# Mutational review of a nanobody against a Bradyrhizobium HicA toxin

The target is a HicA family toxin from a type II toxin-antitoxin system of Bradyrhizobium, possibly one domain of the full protein.

Target sequence: MSQIDKLKDSFGDCRGTYRYRDFERLITAMGFAQLRAGKTGGSRRKFMHGMTKSMIFLDEPHDGEMRPAMVRRLQEQLENLGLL

The binder was a 120-residue nanobody (VHH), numbered sequentially along its chain.

Starting design: QVQLQESGGGLVQPGGSLRLSCTASESILRFNVMGWYRQISGKERELVARITSFGRTKDYSDSVKGRFTITRDNTKNTVYLQMNSLKRGDTAVYYCNAKSYYGNTAEEIWGQGTQVTVSS

A model of the two together, with the target as the first chain:
């Protein structure tokens, strides 16, 4: 099982918190690229999938750990897009 | 090279049931979406059902909603199509399909197909 397959499996089945760096690695491998933050800046992050142009948004956690509600939302969003 | 192998097709009477299986030669976690398409003789191949990697999203064509159920078992690298209340209009070759997106690469894989014939 490749490293990306392992990340996909761990994120897809995750029921708790998830490390932001690992999530970022996963979506980058899927084909997402981070877009520049708007003029508001801060912790808001915007990613676009290069081939499909699908976008996801999230606030980067200060402590590096994504909260369970955020994890659940992104799991659902990415699967609804057919990208997870 | 990843290969998809369908099984479970055959001849069945109207109102009957069949279960199709699609087994991949490698882990199906590499695919974002898997599903079933069918080709009715003389028509274009059409979507029947699709399922995402962890099953959170399933989509069905209107013609099969309520009668067909797609499921997956990632530990067996297999996707299933349970077909109930079969009608003569369901007669077709059924194909397994898998799609993935990694980096700048998109991949789509098809199986060889399995014949389903609904006839008395």
């Amino acid at each position: 099982m490749s490293q990306i397959d392992k990340l996909k499996d761990s994120f897809g089945d995750c029921r708790g918190t998830y490390r932001y760096r690992d999530f970022e690695r996963l979506i980058t491998a899927m084909g997402f690229a981070q877009l520049r933050a708007g003029k508001t800046g801060g912790s808001r992050r915007k990613f676009m999938h290069g081939m499909t142009k699908s976008m996801i948004f999230l606030d980067e956690p200060h402590d590096g750990e994504m909260r369970p509600a955020m994890v659940r939302r992104l799991q659902e969003q990415l699967e609804n897009l057919g990208l997870l | 090279q990843v290969q998809l192998q369908e099984s479970g097709g055959g001849l069945v009477q109207p109102g009957g049931s069949l279960r199709l299986s699609c087994t991949a030669s490698e882990s199906i976690l590499r695919f974002n979406v898997m599903g079933w398409y069918r080709q009715i003789s003389g028509k274009e191949r059409e979507l029947v059902a699709r399922i995402t990697s962890f099953g959170r999203t399933k989509d069905y064509s209107d013609s099969v909603k309520g009668r067909f159920t797609i499921t997956r078992d990632n530990t067996k690298n297999t996707v299933y199509l349970q077909m109930n209340s079969l009608k003569r209009g369901d007669t077709a070759v059924y194909y397994c399909n898998a799609k993935s997106y990694y980096g700048n690469t998109a991949e789509e894989i098809w199986g060889q197909g399995t014949q389903v014939t609904v006839s008395s």

The site spanned the target's N-terminal helix around K8 and D9, its C-terminal helix around Q75 and E79, the tail from G82 to L84, and patches near A29 and H49. Initially, the binder's CDR1 met K8, D9 and the tail, CDR2 bridged the two helices, and CDR3 reached I4, A29 and the H49 patch.

Every structure described here, and every gain, loss or tie, is a computational estimate rather than a measurement. Each step mutated the parent sequence, meaning the best design up to that point, and was judged against it.

## Step 1: Y102P

Binder Y102, in CDR3, rested against target I4. Replacing it with proline was computed to be strongly unfavorable, and no reliable complex emerged. Proline removes the aromatic ring and restricts the backbone, either of which may have unsettled the loop.

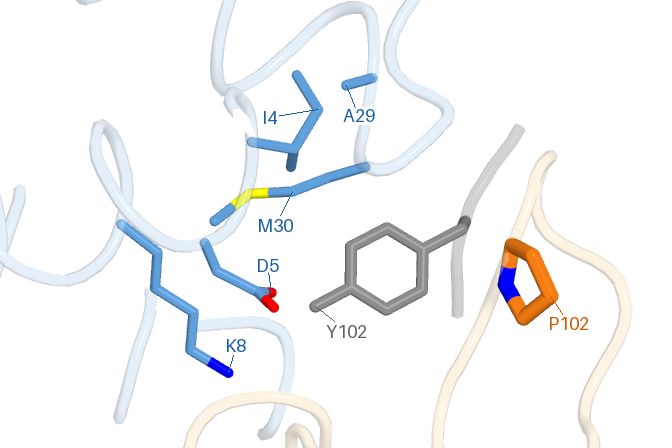
Y102P laid onto the parent's pose near target I4, D5, K8, A29 and M30, with the old side chain gray, the new one orange and target residues blue. Throughout, dashed lines are the polar contacts of just the one model drawn; the description keeps to bonds found in a majority of the models.

## Step 2: F31W/T57M

In CDR1, F31 hydrogen-bonded to target K8 through its backbone, while T57 in CDR2 hydrogen-bonded to target N80. The pair of mutations was computed to be highly favorable and entered the parent sequence. W31 kept the backbone bond, and M57 lay against N80 in place of the polar contact. Methionine's longer, flexible side chain may cover that surface better, but neither mutation was tested alone.

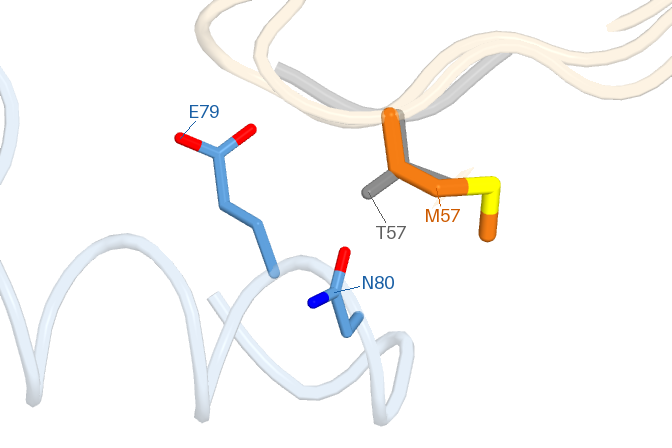
T57M beside target E79 and N80.

## Step 3: Y101T

Y101 of CDR3 leaned on the target's H49, T52 and L83. Threonine here was computed to be favorable and was carried forward. It only grazed target M30, H49, M51 and L83, and binder W31 lost its bond to target K8. However, binder N32 and S53 gained hydrogen bonds to the backbone of target G82 and L84, respectively. Removing the bulky ring may have let the binder settle closer to the tail.

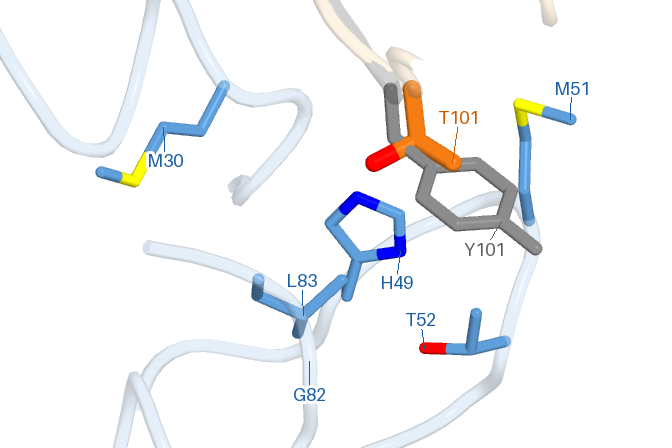
Y101T among target M30, H49, M51, T52, G82 and L83.

## Step 4: R30Y

R30, in CDR1, made only glancing contact with target D5 and K8. The change to tyrosine was computed to be unfavorable and was dropped. Y30 was equally peripheral, and the backbone bond between binder S53 and target L84 disappeared. Losing a positive charge near D5 might have mattered, though the local contacts explained little.

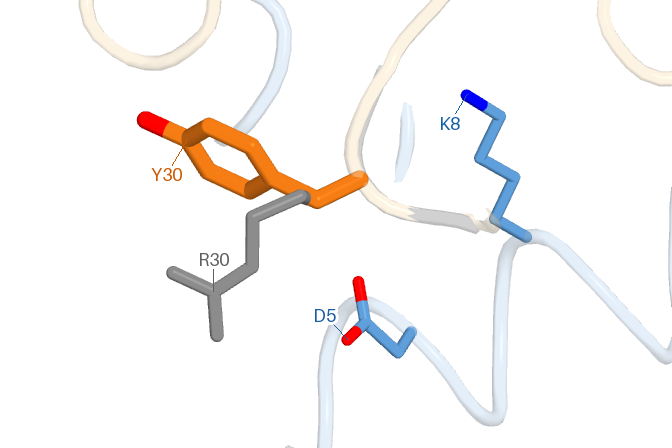
R30Y near target D5 and K8.

## Step 5: N32F/G103Q

CDR1's N32 hydrogen-bonded to the backbone of target G82 and sat against L83 and L84. CDR3's G103 shared a backbone hydrogen bond with target A29. Together the mutations were computed to be very unfavorable, leaving the binder's placement uncertain. Phenylalanine cannot make asparagine's side-chain bond, and glutamine adds bulk where the backbones met, so either could have been responsible.

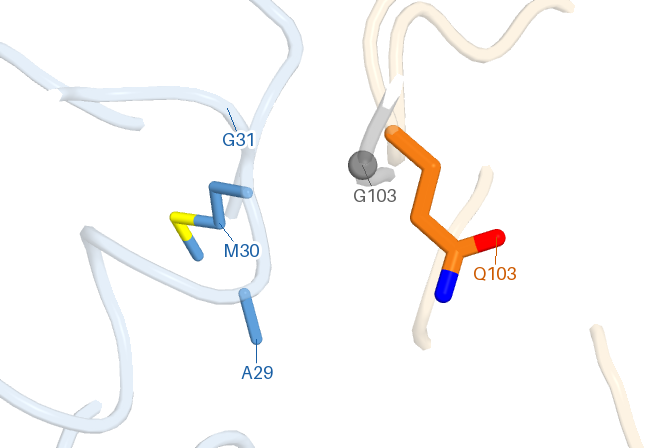
G103Q beside target A29, M30 and G31.

## Step 6: S53E

S53 in CDR2 hydrogen-bonded to target K8 and, backbone to backbone, to L84. Glutamate was computed to be strongly unfavorable, with no dependable binding mode. Although it might have paired with K8, it was probably too long for the space, and it brought negative charge near target E79 and the C-terminus.

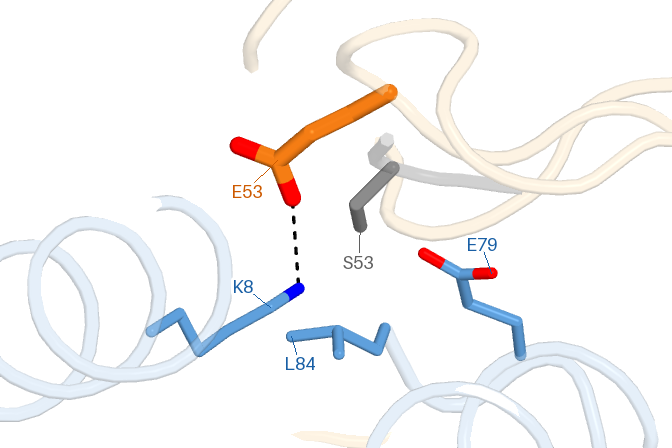
S53E with target K8, E79 and L84.

## Step 7: G55Q

G55, also in CDR2, made a backbone hydrogen bond to target E79. The mutation was computed to be favorable, so glutamine joined the parent sequence. Q55 kept that bond and added no others, leaving the gain unexplained by contacts. One possibility is that replacing glycine reduced the loop's flexibility.

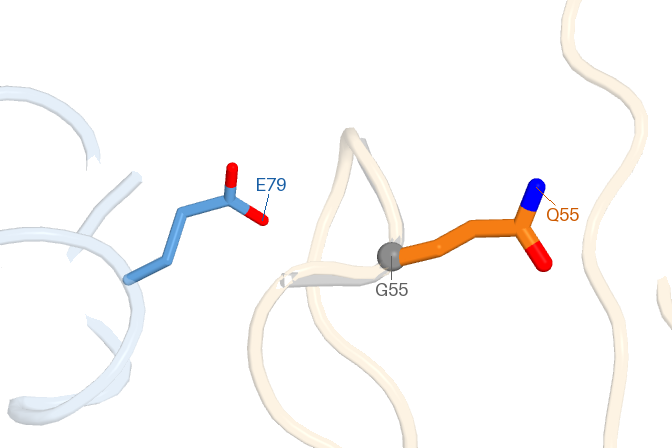
G55Q next to target E79.

## Step 8: L29I/Y102P

L29 in CDR1 lay against target D5 and D9, with a backbone bond to K8. Binder Y102 by now contacted target I4 and M30 and hydrogen-bonded to D5. This combination was computed to be unfavorable and was not kept.

I29 retained leucine's contacts and also met target M1 and K8, whereas P102 merely brushed A29 and M30. Binder N32 and N104 gained bonds to target K8 and G31, respectively. Given step 1, losing the tyrosine was the likelier cause, although this time the complex remained well defined.

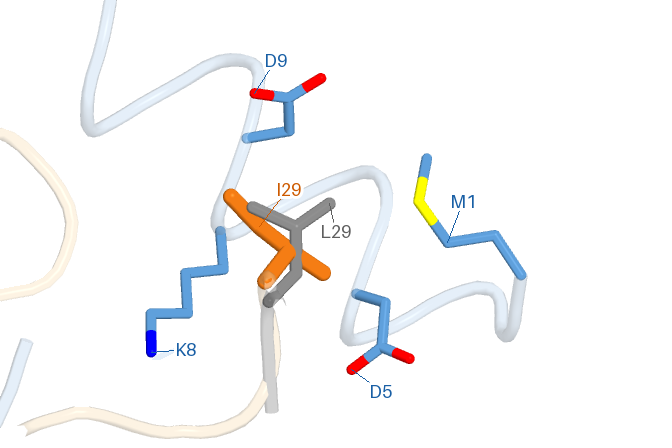
L29I against target M1, D5, K8 and D9.

## Step 9: F54R

F54 of CDR2 nestled among target K8, D9, G12, D13, E79 and L84, and its backbone bonded to E79. Arginine was computed to be highly unfavorable, and the binder could not be placed with confidence. Despite the nearby acids, this spot appeared to suit a flat, nonpolar ring, which can cover the helix surface exposed at G12.

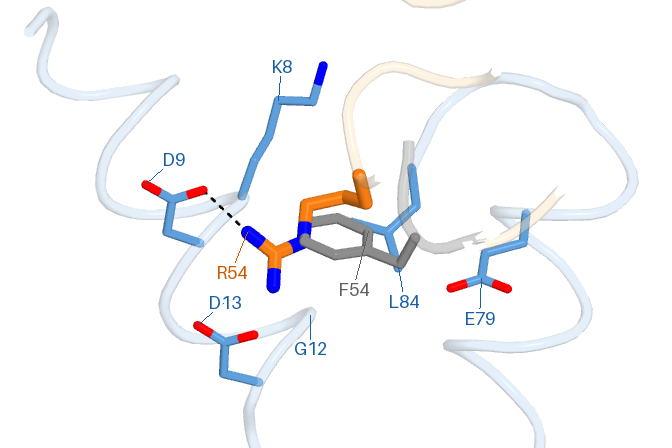
F54R among target K8, D9, G12, D13, E79 and L84.

## Step 10: F54N/R56N

This step replaced both F54 and its CDR2 neighbor R56. The arginine formed a salt bridge and a backbone bond with target E79, hydrogen-bonded to Q75 and the G12 backbone, and lay along Q75, E76 and E79. The double mutation was computed to be very unfavorable and gave no trustworthy complex. Short, neutral asparagines probably replaced neither the ring's surface nor the arginine's reach and charge.

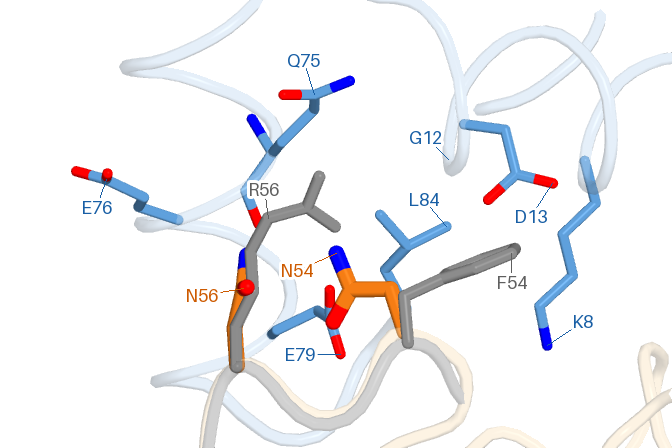
F54N/R56N laid onto the parent's pose, with target K8, G12, D13, Q75, E76, E79 and L84.

## Step 11: R56H

Here R56, which linked target G12 to Q75 and E79, was mutated alone. Histidine was computed to be strongly unfavorable, again without a well-defined pose. Being shorter and mostly uncharged at neutral pH, it was unlikely to span both helices or sustain the salt bridge.

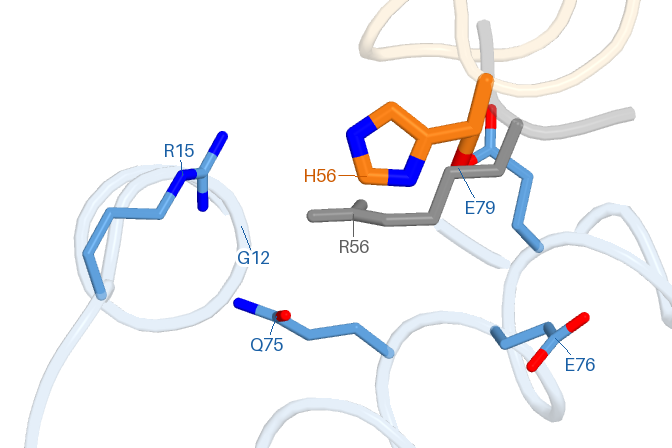
R56H near target G12, R15, Q75, E76 and E79.

## Step 12: N104I

N104 in CDR3 lightly contacted target G31, G50 and M51. Isoleucine was computed to be unfavorable, and the parent sequence stood. I104 found no persistent partner, although binder Y102 gained contact with target K8. These glycine-containing target loops expose backbone groups, which may suit a small polar residue better than a branched hydrophobic one.

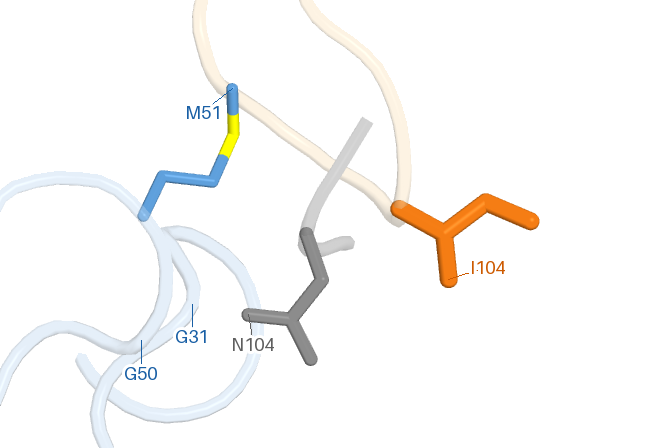
N104I near target G31, G50 and M51.

## Step 13: L29Y/Y102R

Both binder residues met the target's N-terminal helix, L29 at D5, K8 and D9, and Y102 at I4 and D5. The computed effect was very unfavorable, and no convincing arrangement was found. Tyrosine may have crowded position 29, or arginine may have been a poor partner for target I4 and M30. The two effects could not be separated.

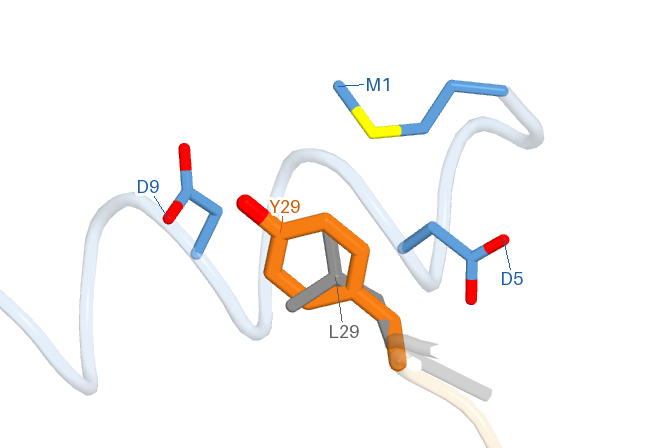
L29Y beside target M1, D5 and D9.

## Step 14: R56K

Lysine preserved the positive charge with which R56 engaged target E79, amid its contacts with G12, Q75 and E76. The swap was computed to be strongly unfavorable. K56 still touched E79 and kept the backbone bond, but lost the salt bridge and the other partners. New bonds from binder N104 to the backbone of target G50 and M51 did not compensate. Together with step 11, this suggested a need for arginine's guanidinium group, which can donate several hydrogen bonds at once.

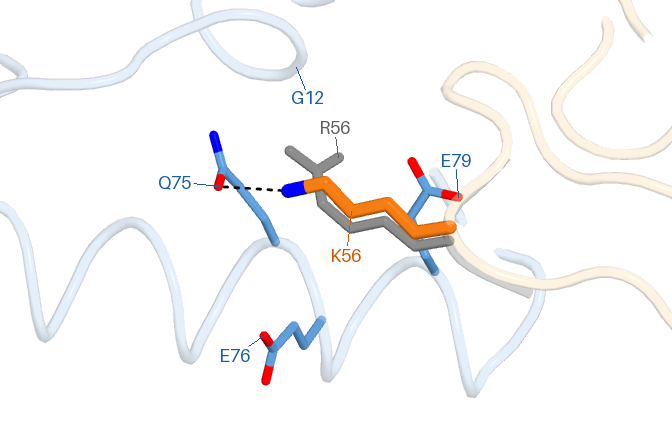
R56K with target G12, Q75, E76 and E79.

## Step 15: F54Y/N104H

F54 sat between the target's two helices, and N104 skimmed target G31, G50 and M51. Mutating both was computed to be highly unfavorable. Y54 hydrogen-bonded to target D9 and the backbone of K8 and D9, but lost D13 and E79, while H104 remained marginal. Binder R56 lost its E79 salt bridge and E76 contact and came near the like-charged target R15. The added hydroxyl may have pulled CDR2 out of position, though a contribution from H104 could not be excluded.

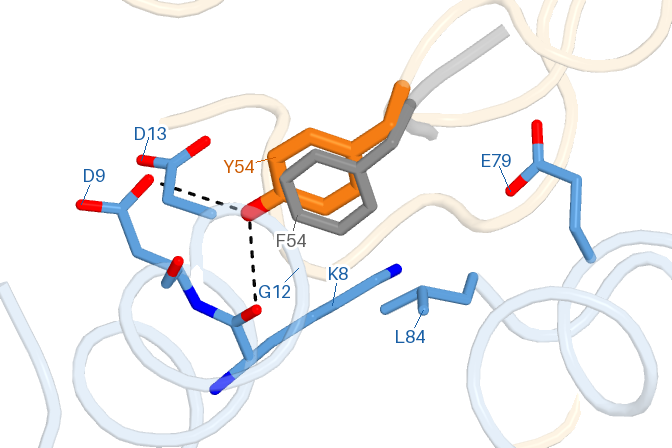
F54Y among target K8, D9, G12, D13, E79 and L84.

## Step 16: L29H/M57E

Binder L29 contacted target D5, K8 and D9, and M57 rested on target N80. This pair was computed to be very unfavorable, with no reliable docking geometry. Both mutations made a nonpolar contact polar, and E57 may also have been repelled by target E79. Neither was isolated.

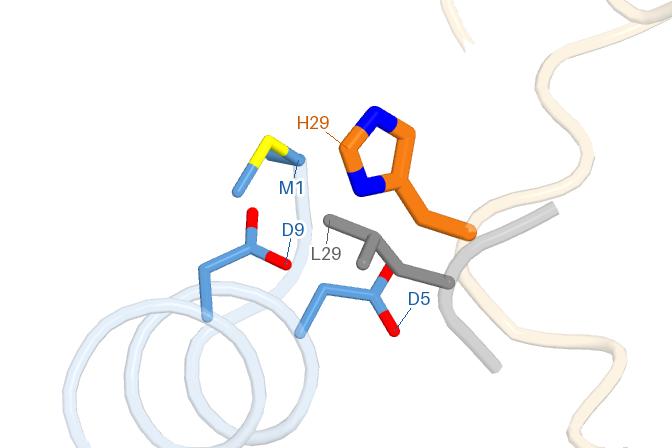
L29H near target M1, D5 and D9.

## Step 17: L29I/T52G

L29 lay along the target's N-terminal helix, while the binder's T52, in CDR2, touched and hydrogen-bonded to target E79. The combination was computed to be favorable and became the parent sequence.

I29 added contact with target K8, and G52 scarcely reached E79. Binder N32 gained a bond to target K8, and M57 gained a backbone bond to E79. Binder S53 now bonded to the L84 backbone through its side chain, and F54 kept only its backbone bond to E79. Removing threonine may have let E79 settle against the CDR2 backbone, but the gain could be credited only to the pair.

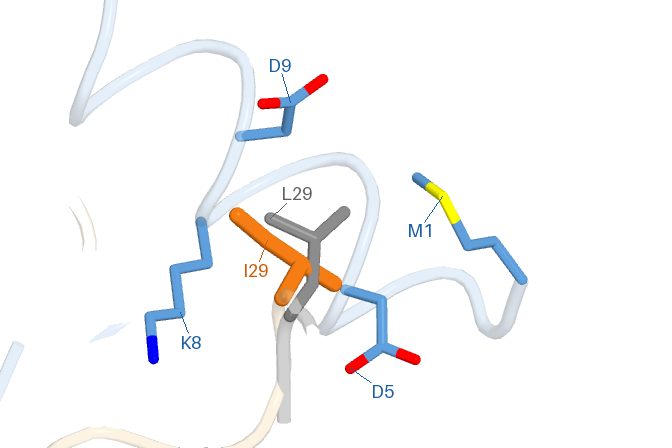
L29I along target M1, D5, K8 and D9.

## Step 18: Y102W

In this parent sequence, Y102 contacted target I4 and K8 and hydrogen-bonded to D5. Tryptophan was computed to be roughly neutral, so tyrosine stayed. W102 extended to target L26, A29 and M30 but gave up the D5 bond, and binder N104 lost its G31 contact and M51 backbone bond. The extra nonpolar surface seemingly balanced these losses.

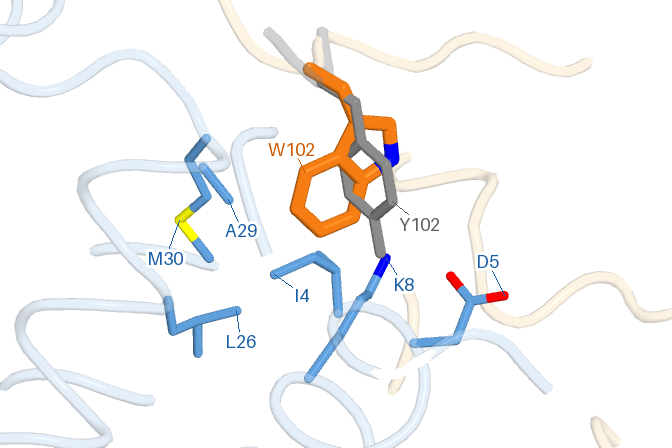
W102 from the Y102W mutation, with target I4, D5, K8, L26, A29 and M30.

## The resulting design

The best design came from step 17 and carried L29I/F31W/T52G/G55Q/T57M/Y101T. It was computed to be far more favorable than the start, with a confidently predicted interface.

Final design: QVQLQESGGGLVQPGGSLRLSCTASESIIRWNVMGWYRQISGKERELVARIGSFQRMKDYSDSVKGRFTITRDNTKNTVYLQMNSLKRGDTAVYYCNAKSTYGNTAEEIWGQGTQVTVSS

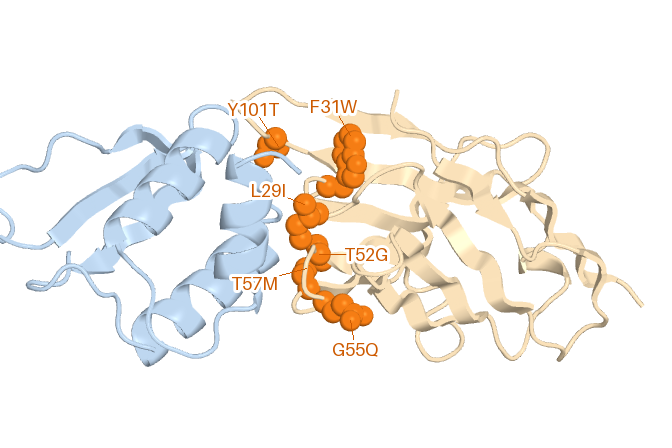
The final complex, with the target pale blue, the binder pale orange and side chains that differ from the start shown as orange spheres.

## What the predictions favor on this target

The predictions favored an interface centered on CDR2. Binder position 56 needed arginine to link target G12, Q75 and E79, and even lysine fell well short. Position 54 did best with phenylalanine over target G12 and L84, and position 53 with a small serine bonding to K8 and L84. The backbone of binder residues 54 to 57 held target E79, with glutamine preferred to glycine at 55.

Around that core, the models favored an aliphatic residue at binder position 29, asparagine at 32 facing the target's tail, and an aromatic ring at 102 against target I4. Threonine outperformed tyrosine at 101, and the best design kept glycine at 103 and asparagine at 104 beside the target's backbone. I29, W31, G52 and M57 were supported only as members of pairs.

The changes to avoid were glutamate at 53, charged or polar replacements at 54, loss of the arginine at 56, proline at 102, tyrosine at 30 and isoleucine at 104. Although the site was rich in acids, the predictions rewarded close fit and a well-placed guanidinium group more than positive charge or extra hydrogen bonds as such.